# Side-chain swaps in a nanobody against RutB

The target is the bacterial peroxyureidoacrylate/ureidoacrylate amidohydrolase RutB.

Target sequence: MMGKVRWAINSARTALIVVDMQKVFCVEGEGLYVPETANIFENIQALSSLMRQRKMPVIYLRHVVRGDGEDTGRMLDFYPNVNELLGRDNPAVEIIDALAPRPGDIVVDKLFYSGFHNTDLDAILRMKDIDTLIVCGTVTNVCCETTIRDGAHREYKMIALSDANAAMPYPDMGFGEVSAAEVQRISLSAMAYEFAEVTDTADIMARIQLVE

Starting nanobody, numbered sequentially rather than by an antibody scheme: QVQLVETGGGLVQPGGSLRLSCTASGFTSKSLFSNWVRQAPGKGLEWLSGINDKTGSTYYADSVKGRFTISRDNAKNTLYLQMNSLQPDDTAVYFCAKLVFDPDGDDEPDVEMIWGQGTQVTVSS

Folding the sequences together gives this model.
Amino acid sequence: MMGKVRWAINSARTALIVVDMQKVFCVEGEGLYVPETANIFENIQALSSLMRQRKMPVIYLRHVVRGDGEDTGRMLDFYPNVNELLGRDNPAVEIIDALAPRPGDIVVDKLFYSGFHNTDLDAILRMKDIDTLIVCGTVTNVCCETTIRDGAHREYKMIALSDANAAMPYPDMGFGEVSAAEVQRISLSAMAYEFAEVTDTADIMARIQLVE
Amino acid sequence: QVQLVETGGGLVQPGGSLRLSCTASGFTSKSLFSNWVRQAPGKGLEWLSGINDKTGSTYYADSVKGRFTISRDNAKNTLYLQMNSLQPDDTAVYFCAKLVFDPDGDDEPDVEMIWGQGTQVTVSS
């Protein structure tokens, strides 16, 4: 059974949000590496290319902190090395080369998990008359889901891409290990139930190509 | 490269059924998503149904959900649309369309929609 909604695509009011596709998350050997991101590069590349061809906004979110401890707050309690890993002077905070922003794309730096929290994302979207957001990137269950839930609360029509968001597994936090596949299924299910349309990248691309 | 030919259109009475076929030739390994789209006289294009060419996941417009079924036969490079409970407002030219991704495009990967010539479906008493 498909999810509860299938939004009509208005190309004049639709933007792509690419969440945290940074080297620190996407490159093996980097400190916050998410292996499942390898499975989504081509889908994001194809979709972002189509968005640009159609002159629709492509907006990148980067998780970047000052690196001096002044802007990390409670996050430091969970990630003692966050200032080194996400500090603005770490080269690995850059977007991966395969998805490098193009002229005209927008990059929004965020200090926390949601792209809306204490950023100018909402203002940018409203100034561009956007009401629909296609969300891809990493990780499905954290920055992607938090951004999607926040967007829904702001009355955006949210679209999550099942094959262009990558989840991480959880180690045993007291409830048993959770595989990345289990996390992905649960996170997408929660979003599809009452926050977003959930579909795949090829479907949304076809829908974009079929509208004015 | 890819050529799409629709067949199976024709005249049918209200309540009747038809099965449309779309046969592809060329390199279909680059096809990401296959679609059925129709255009009624004097109207714009209306997307009806699609199938993800990798996963087989199917999608339907609300207007046809429950009446139309998309399917494929990969051995024959053929996409199908089974149309049941046809009504006069289903009268249209029906196109198949395939979304193709070329990763070797200029500076950036190219995405293109390839269209067939269409087949006429007329639902009339």
């Amino acid at each position: 059974m498909m999810g509860k909604v299938r939004w009509a695509i208005n190309s004049a009011r639709t933007a792509l949000i690419v969440v945290d596709m940074q080297k620190v998350f996407c490159v093996e050997g980097e400190g916050l590496y998410v292996p499942e991101t390898a499975n989504i590069f081509e889908n994001i590349q194809a979709l972002s290319s189509l968005m640009r061809q159609r002159k629709m906004p492509v907006i990148y979110l980067r998780h970047v902190v000052r690196g001096d401890g002044e802007d990390t707050g409670r996050m430091l309690d969970f990630y003692p090395n966050v200032n080194e890993l996400l500090g603005r002077d770490n080269p690995a905070v850059e977007i991966i080369d395969a998805l490098a922003p193009r002229p005209g794309d927008i990059v929004v730096d965020k200090l926390f998990y949601s792209g809306f929290h204490n950023t100018d994302l909402d203002a940018i979207l409203r100034m561009k008359d956007i009401d629909t957001l296609i969300v891809c990137g990493t990780v499905t269950n954290v920055c992607c889901e938090t951004t999607i839930r926040d967007g829904a609360h702001r009355e955006y029509k949210m679209i999550a891409l099942s094959d262009a968001n990558a989840a991480m597994p959880y180690p045993d936090m007291g409830f048993g290990e959770v595989s990345a596949a289990e996390v992905q299924r649960i996170s997408l299910s929660a979003m599809a139930y009452e926050f977003a349309e959930v579909t795949d990248t090829a479907d949304i691309m076809a829908r974009i190509q079929l509208v004015e | 490269q890819v050529q799409l030919v629709e067949t199976g259109g024709g005249l049918v009475q209200p309540g009747g059924s038809l099965r449309l076929s779309c046969t592809a030739s060329g390199f279909t390994s680059k096809s990401l998503f296959s679609n059925w789209v129709r255009q009624a006289p004097g109207k714009g294009l209306e997307w009806l149904s699609g199938i993800n060419d990798k996963t087989g996941s199917t999608y339907y417009a609300d207007s046809v959900k429950g009446r139309f079924t998309i399917s494929r036969d990969n051995a024959k490079n053929t996409l199908y649309l089974q149309m049941n409970s046809l009504q006069p407002d289903d009268t249209a030219v029906y196109f198949c369309a395939k979304l193709v991704f070329d990763p070797d495009g200029d500076d950036e990967p190219d995405v293109e929609m390839i269209w067939g010539q269409g087949t006429q479906v007329t639902v009339s008493s």

All structures and effects on binding are computer predictions, not measurements.

## Asparagine 52 to aspartate

Swapping asparagine 52 to aspartate in the nanobody's CDR2 leaves computed binding about the same. Asn52 forms a hydrogen bond with Asp200, in a target loop. Aspartate still touches that residue but loses the bond and brings a negative charge near target Asp163 and Asp200. Its similar size may explain why it is tolerated despite the like charges. The starting design remains the running best.

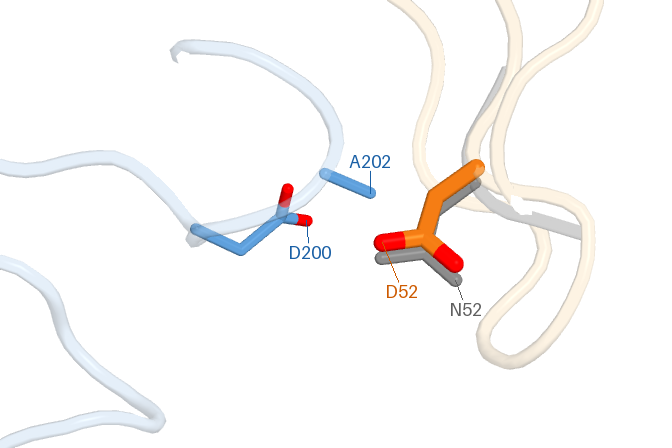
Asparagine 52 to aspartate beside target Asp200 and Ala202, with the old side chain in gray, the new one in orange and target residues in blue. Throughout, dashed lines are the polar contacts of just the one model drawn; the text follows the consensus of the predictions, so the two can differ.

## Phenylalanine 101 to tyrosine

With the swap of phenylalanine 101 to tyrosine in CDR3, computed binding goes up. Phe101 rests against Ala46 in a target helix, and tyrosine keeps that contact while also reaching target Glu42. Binder Asp107 gains a backbone hydrogen bond with target Arg102 as well. The added hydroxyl plausibly suits the polar surroundings of this small hydrophobic spot. Tyr101 is carried forward.

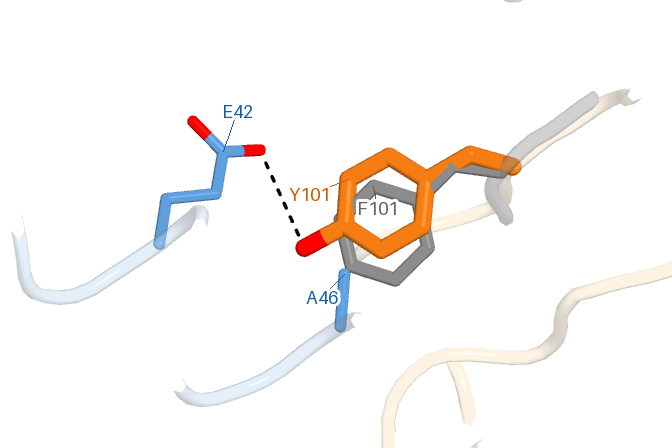
Phenylalanine 101 to tyrosine, with target Glu42 and Ala46.

## Leucine 32 to phenylalanine

This step changes leucine 32 to phenylalanine in CDR1, and computed binding goes down. Leucine only grazes target Ala202 and Met205, whereas the ring lies against both and extends to target Ala46. Binder Val111 gains a backbone hydrogen bond with target Gln53, but binder Tyr59 loses target Arg6 and binder Met113 loses target Ala206. The extra bulk may improve local contact at the expense of the wider fit. Leu32 stays.

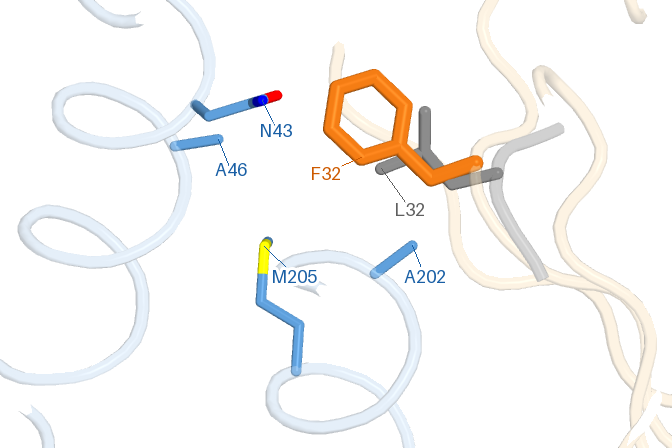
Leucine 32 to phenylalanine among target Asn43, Ala46, Ala202 and Met205.

## Methionine 113 to isoleucine

Changing methionine 113 to isoleucine in CDR3 lowers computed binding. In the running best, methionine spans Ala206 and Leu210, a turn apart on a target helix. Isoleucine retains only Leu210, and the binder's framework Trp47 loses its own contact with that leucine. A shorter, branched side chain appears unable to cover the same stretch of helix, so Met113 is kept.

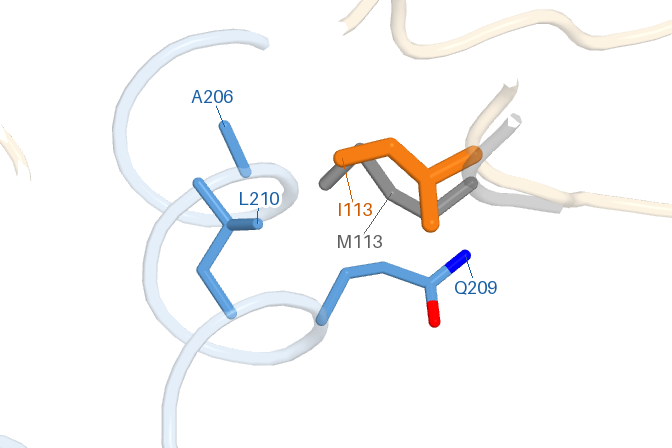
Methionine 113 to isoleucine near target Ala206, Gln209 and Leu210.

## Asparagine 35 to arginine

When CDR1 takes the swap of asparagine 35 to arginine, computed binding falls sharply. Asparagine makes only glancing contact with target Ala206 and Leu210. Arginine adds a hydrogen bond to the Ala206 backbone, yet binder Leu99 loses contact with that alanine, and binder Trp47 and Tyr59 both lose target Arg6. The new bond probably cannot repay the cost of fitting a long, charged group beside a hydrophobic patch. The running best retains Asn35.

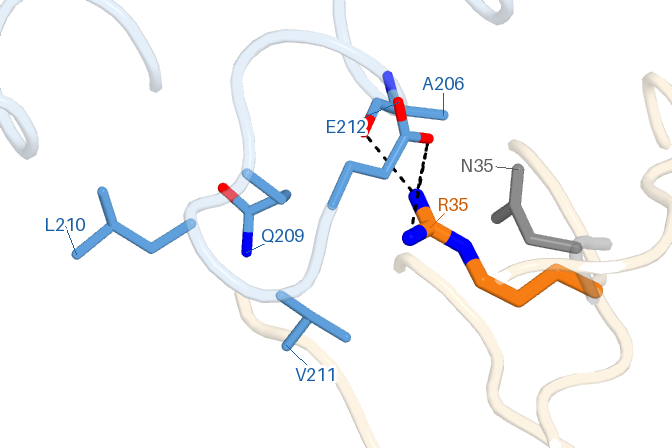
Asparagine 35 to arginine, with target Ala206, Gln209, Leu210, Val211 and Glu212.

## Asparagine 52 to glutamate

Swapping asparagine 52 to glutamate in CDR2 sends computed binding far down. The hydrogen bond to target Asp200 gives way to a close approach of like charges, and binder Trp47 loses target Arg6. Because aspartate is tolerated here, charge alone is an unlikely explanation. Glutamate's extra length may make the same charge harder to accommodate. The swap is dropped.

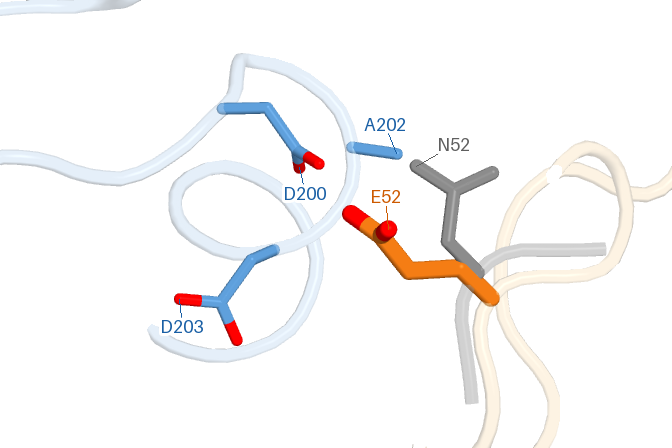
Asparagine 52 to glutamate beside target Asp200, Ala202 and Asp203.

## Proline 103 to asparagine

The swap of proline 103 to asparagine in CDR3 has little effect on computed binding. Proline merely brushes target Glu42, and asparagine finds no lasting partner. Contacts of binder Tyr59 with target Arg6 and of binder Glu108 with target Arg102 loosen without an evident cost. Position 103 seems peripheral, and the running best keeps its proline.

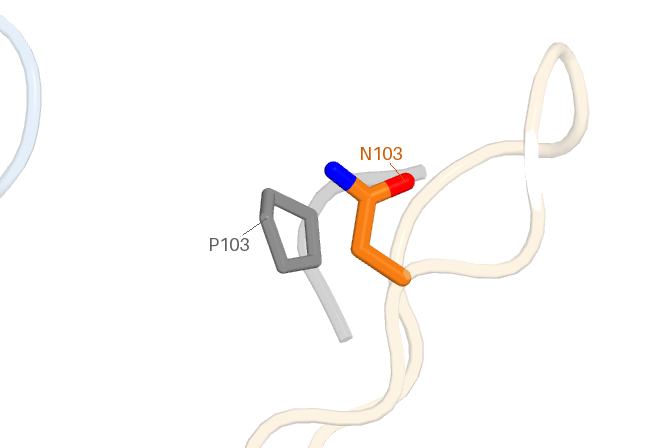
Proline 103 to asparagine, with the old binder overlaid on the new pose and no target residue near enough to draw.

## Tyrosine 59 to glycine

On changing tyrosine 59 to glycine in CDR2, computed binding drops steeply. Tyrosine lies against target Met2, Arg6 and Asp203 and forms a hydrogen bond with target Asp200. Glycine has no side chain to fill that space, and the variant cannot be placed reliably on the target. This suggests that the large side chain is an important anchor. Tyr59 stays.

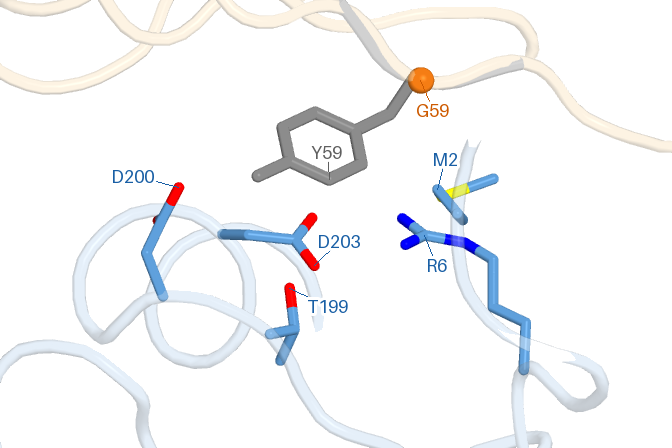
Tyrosine 59 to glycine, with the variant overlaid on the earlier pose beside target Met2, Arg6, Thr199, Asp200 and Asp203.

## Tyrosine 59 to phenylalanine

Changing tyrosine 59 to phenylalanine leaves computed binding roughly level. Without the hydroxyl, the hydrogen bond to target Asp200 disappears, and the ring keeps target Asp203 while losing Met2 and Arg6. Set beside the glycine result, this implies that the ring matters more than the hydrogen bond. The running best is unchanged.

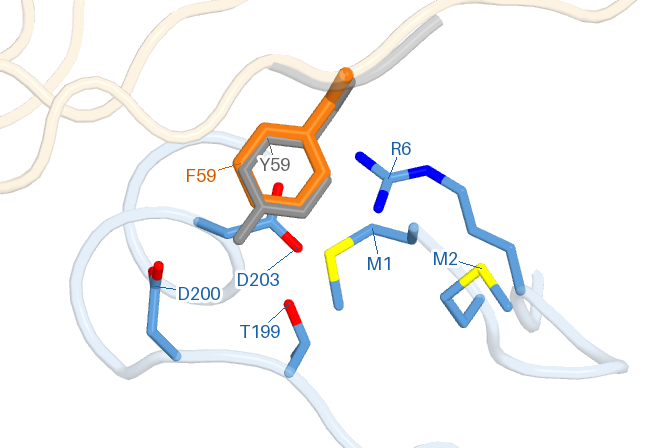
Tyrosine 59 to phenylalanine among target Met1, Met2, Arg6, Thr199, Asp200 and Asp203.

## Methionine 113 to leucine

This step swaps methionine 113 to leucine in CDR3, and computed binding goes down by a large margin. Methionine's contacts are with target Ala206 and Leu210, but the leucine variant has no dependable docked structure to compare. Both branched replacements fare worse, which points to a need for methionine's reach and flexibility beyond simple hydrophobicity. The contacts do not show why leucine costs more than isoleucine. Met113 is retained.

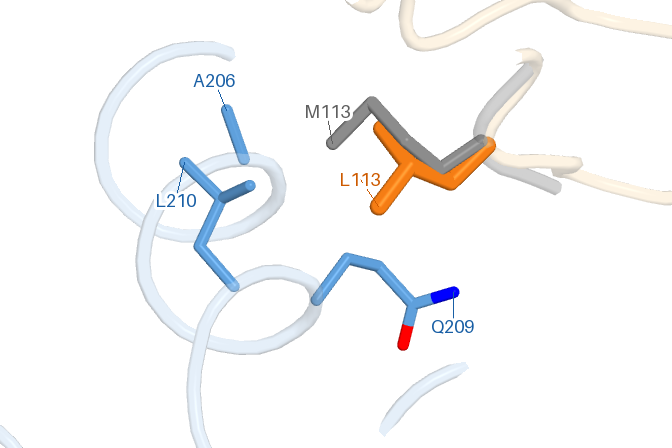
Methionine 113 to leucine, with the variant overlaid on the earlier pose near target Ala206, Gln209 and Leu210.

## Serine 57 to threonine

Swapping serine 57 to threonine in CDR2 raises computed binding. Serine has no persistent contact with RutB, whereas threonine meets Met1 at the target's N terminus. Threonine keeps the hydroxyl and adds a methyl group, which likely offers the methionine a little nonpolar surface. Thr57 joins Tyr101 in the running best.

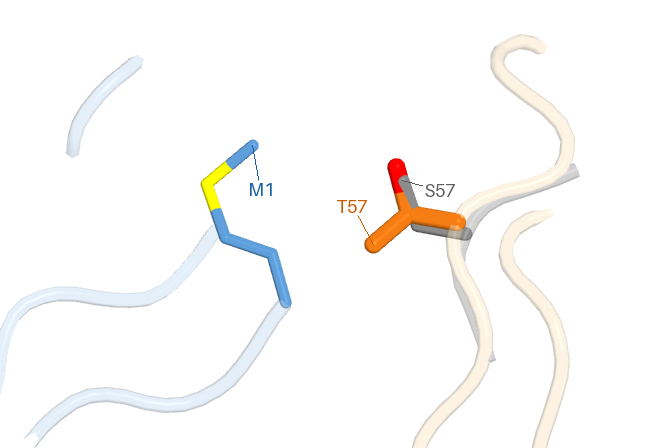
Serine 57 to threonine beside target Met1.

## Tyrosine 101 to phenylalanine

With the swap of tyrosine 101 to phenylalanine, which restores the starting CDR3 residue, computed binding falls a long way. The ring still touches target Ala46 but trades target Glu42 for Gln45. This agrees with the earlier step in the opposite direction and suggests that the hydroxyl helps position the ring toward Glu42, with either serine or threonine at binder position 57. Tyr101 is kept.

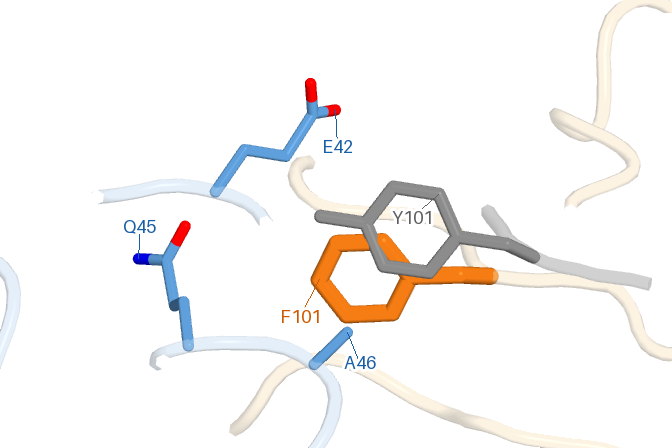
Tyrosine 101 to phenylalanine, with target Glu42, Gln45 and Ala46.

## Glutamate 108 to arginine

When CDR3 takes the swap of glutamate 108 to arginine, computed binding goes up. Glutamate touches target Ser49 and forms salt bridges with target Arg52 and Arg102, while the new arginine has no stable target partner. Neighboring contacts rearrange: binder Asp110 gains a hydrogen bond to target Ser49 and a backbone hydrogen bond with target Gln53, and binder Leu32 settles against target Met205. In exchange, binder Tyr101 loses target Glu42, and binder Asp107 and Pro109 lose their backbone hydrogen bonds with target Arg102 and Ser49, respectively.

Arginine's own contacts do not explain the gain. Exposed salt bridges often contribute little because water competes for the charges, and the loop may sit better without them. Arg108 is carried forward.

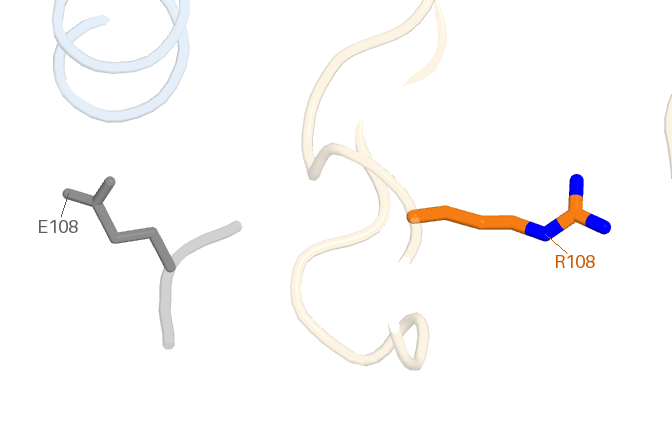
Glutamate 108 to arginine, with the old binder overlaid on the new pose and no target residue near enough to draw.

## Leucine 32 to glutamate

Changing leucine 32 to glutamate in CDR1 brings computed binding down sharply. Leucine now rests against target Met205, whereas glutamate loses that contact and only skims target Ala202. A carboxylate probably pays to shed water here and finds no polar partner in return. Together with the phenylalanine result, this suggests a site for a hydrophobic side chain of moderate size. Leu32 stays.

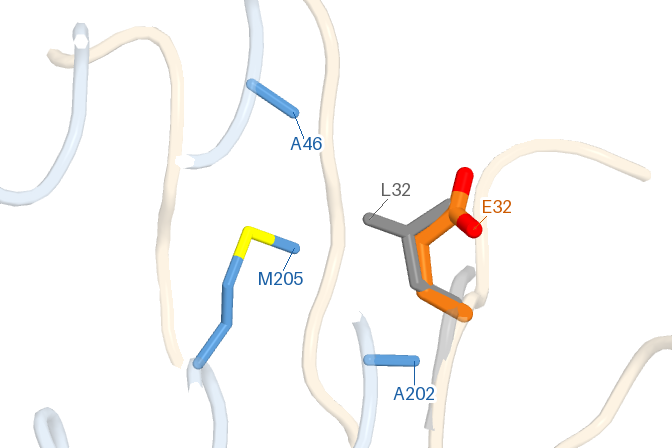
Leucine 32 to glutamate near target Ala46, Ala202 and Met205.

## Tyrosine 101 to serine

After the swap of tyrosine 101 to serine in CDR3, computed binding is lower. Tyrosine covers target Ala46, but serine makes no sustained contact. Binder Leu32 also loses target Met205, and binder Asp110 loses its hydrogen bonds with target Ser49 and Gln53. A hydroxyl without the ring appears insufficient, perhaps because the ring also supports neighboring parts of the interface. The running best keeps Tyr101.

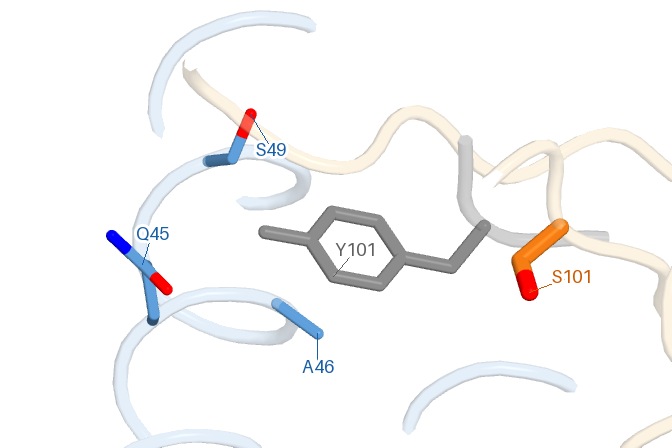
Tyrosine 101 to serine, with target Gln45, Ala46 and Ser49.

## Asparagine 52 to tyrosine

Swapping asparagine 52 to tyrosine in CDR2 produces a large drop in computed binding. The hydrogen bond to target Asp200 is lost, and the nanobody shifts on RutB, with tyrosine bonding to target Asn43 and touching Ala202. Binder Leu32 moves from target Met205 to Ala46, and binder Phe33 from target Asp203 to Met205. Binder Asn35 gains a hydrogen bond to target Gln209, while binder Trp47 loses target Arg6. The ring seems too large for the original arrangement, and the swap is dropped.

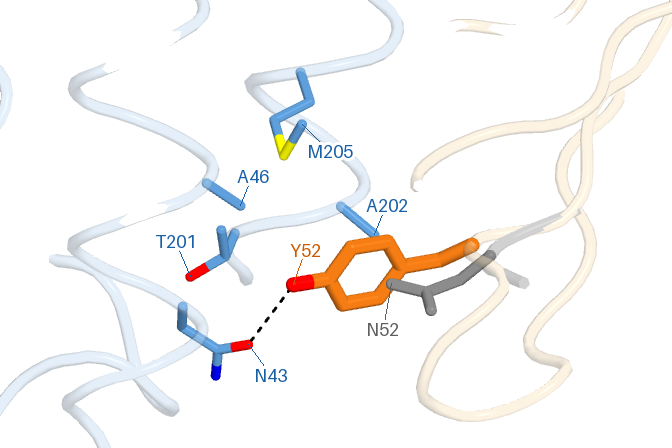
Asparagine 52 to tyrosine, with the old binder overlaid on the new pose among target Asn43, Ala46, Thr201, Ala202 and Met205.

## Thr57, Tyr101 and Arg108 together

The best design of the series combines serine 57 to threonine, phenylalanine 101 to tyrosine and glutamate 108 to arginine. Its computed binding is far above that of the start, and its interface is predicted with confidence.

Final nanobody: QVQLVETGGGLVQPGGSLRLSCTASGFTSKSLFSNWVRQAPGKGLEWLSGINDKTGTTYYADSVKGRFTISRDNAKNTLYLQMNSLQPDDTAVYFCAKLVYDPDGDDRPDVEMIWGQGTQVTVSS

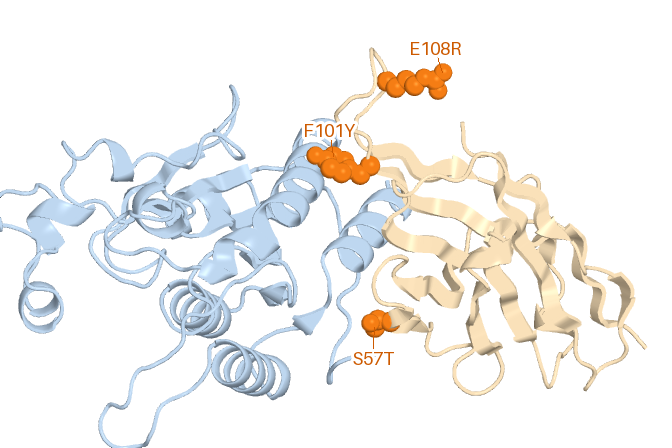
The whole final complex, with the target in pale blue, the binder in pale orange and side chains that differ from the start as orange spheres.

The predictions favor a binder that covers the target helix from Ala202 to Leu210 with hydrophobic side chains, supplied here by Leu32, Phe33, Trp47, Leu99, Val111, Met113 and Trp115. Among the residues tried, they prefer medium-sized leucine at binder position 32 and unbranched methionine at 113. Against the target helix bearing Ala46, Ser49 and Gln53, they favor both ring and hydroxyl at binder position 101, and arginine over glutamate at 108, accompanied by hydrogen bonds from binder Asp110. Near target Asp200 and the N terminus, they favor a compact polar residue at binder position 52, threonine at 57 and an aromatic ring at 59, where the hydroxyl is dispensable.

The predictions disfavor long or bulky side chains at binder positions 35 and 52, a ring or negative charge at 32, branching at 113, and loss of the ring at 59 or 101. Overall, they reward preserving the fit of the whole interface more than adding a contact that disturbs its neighbors.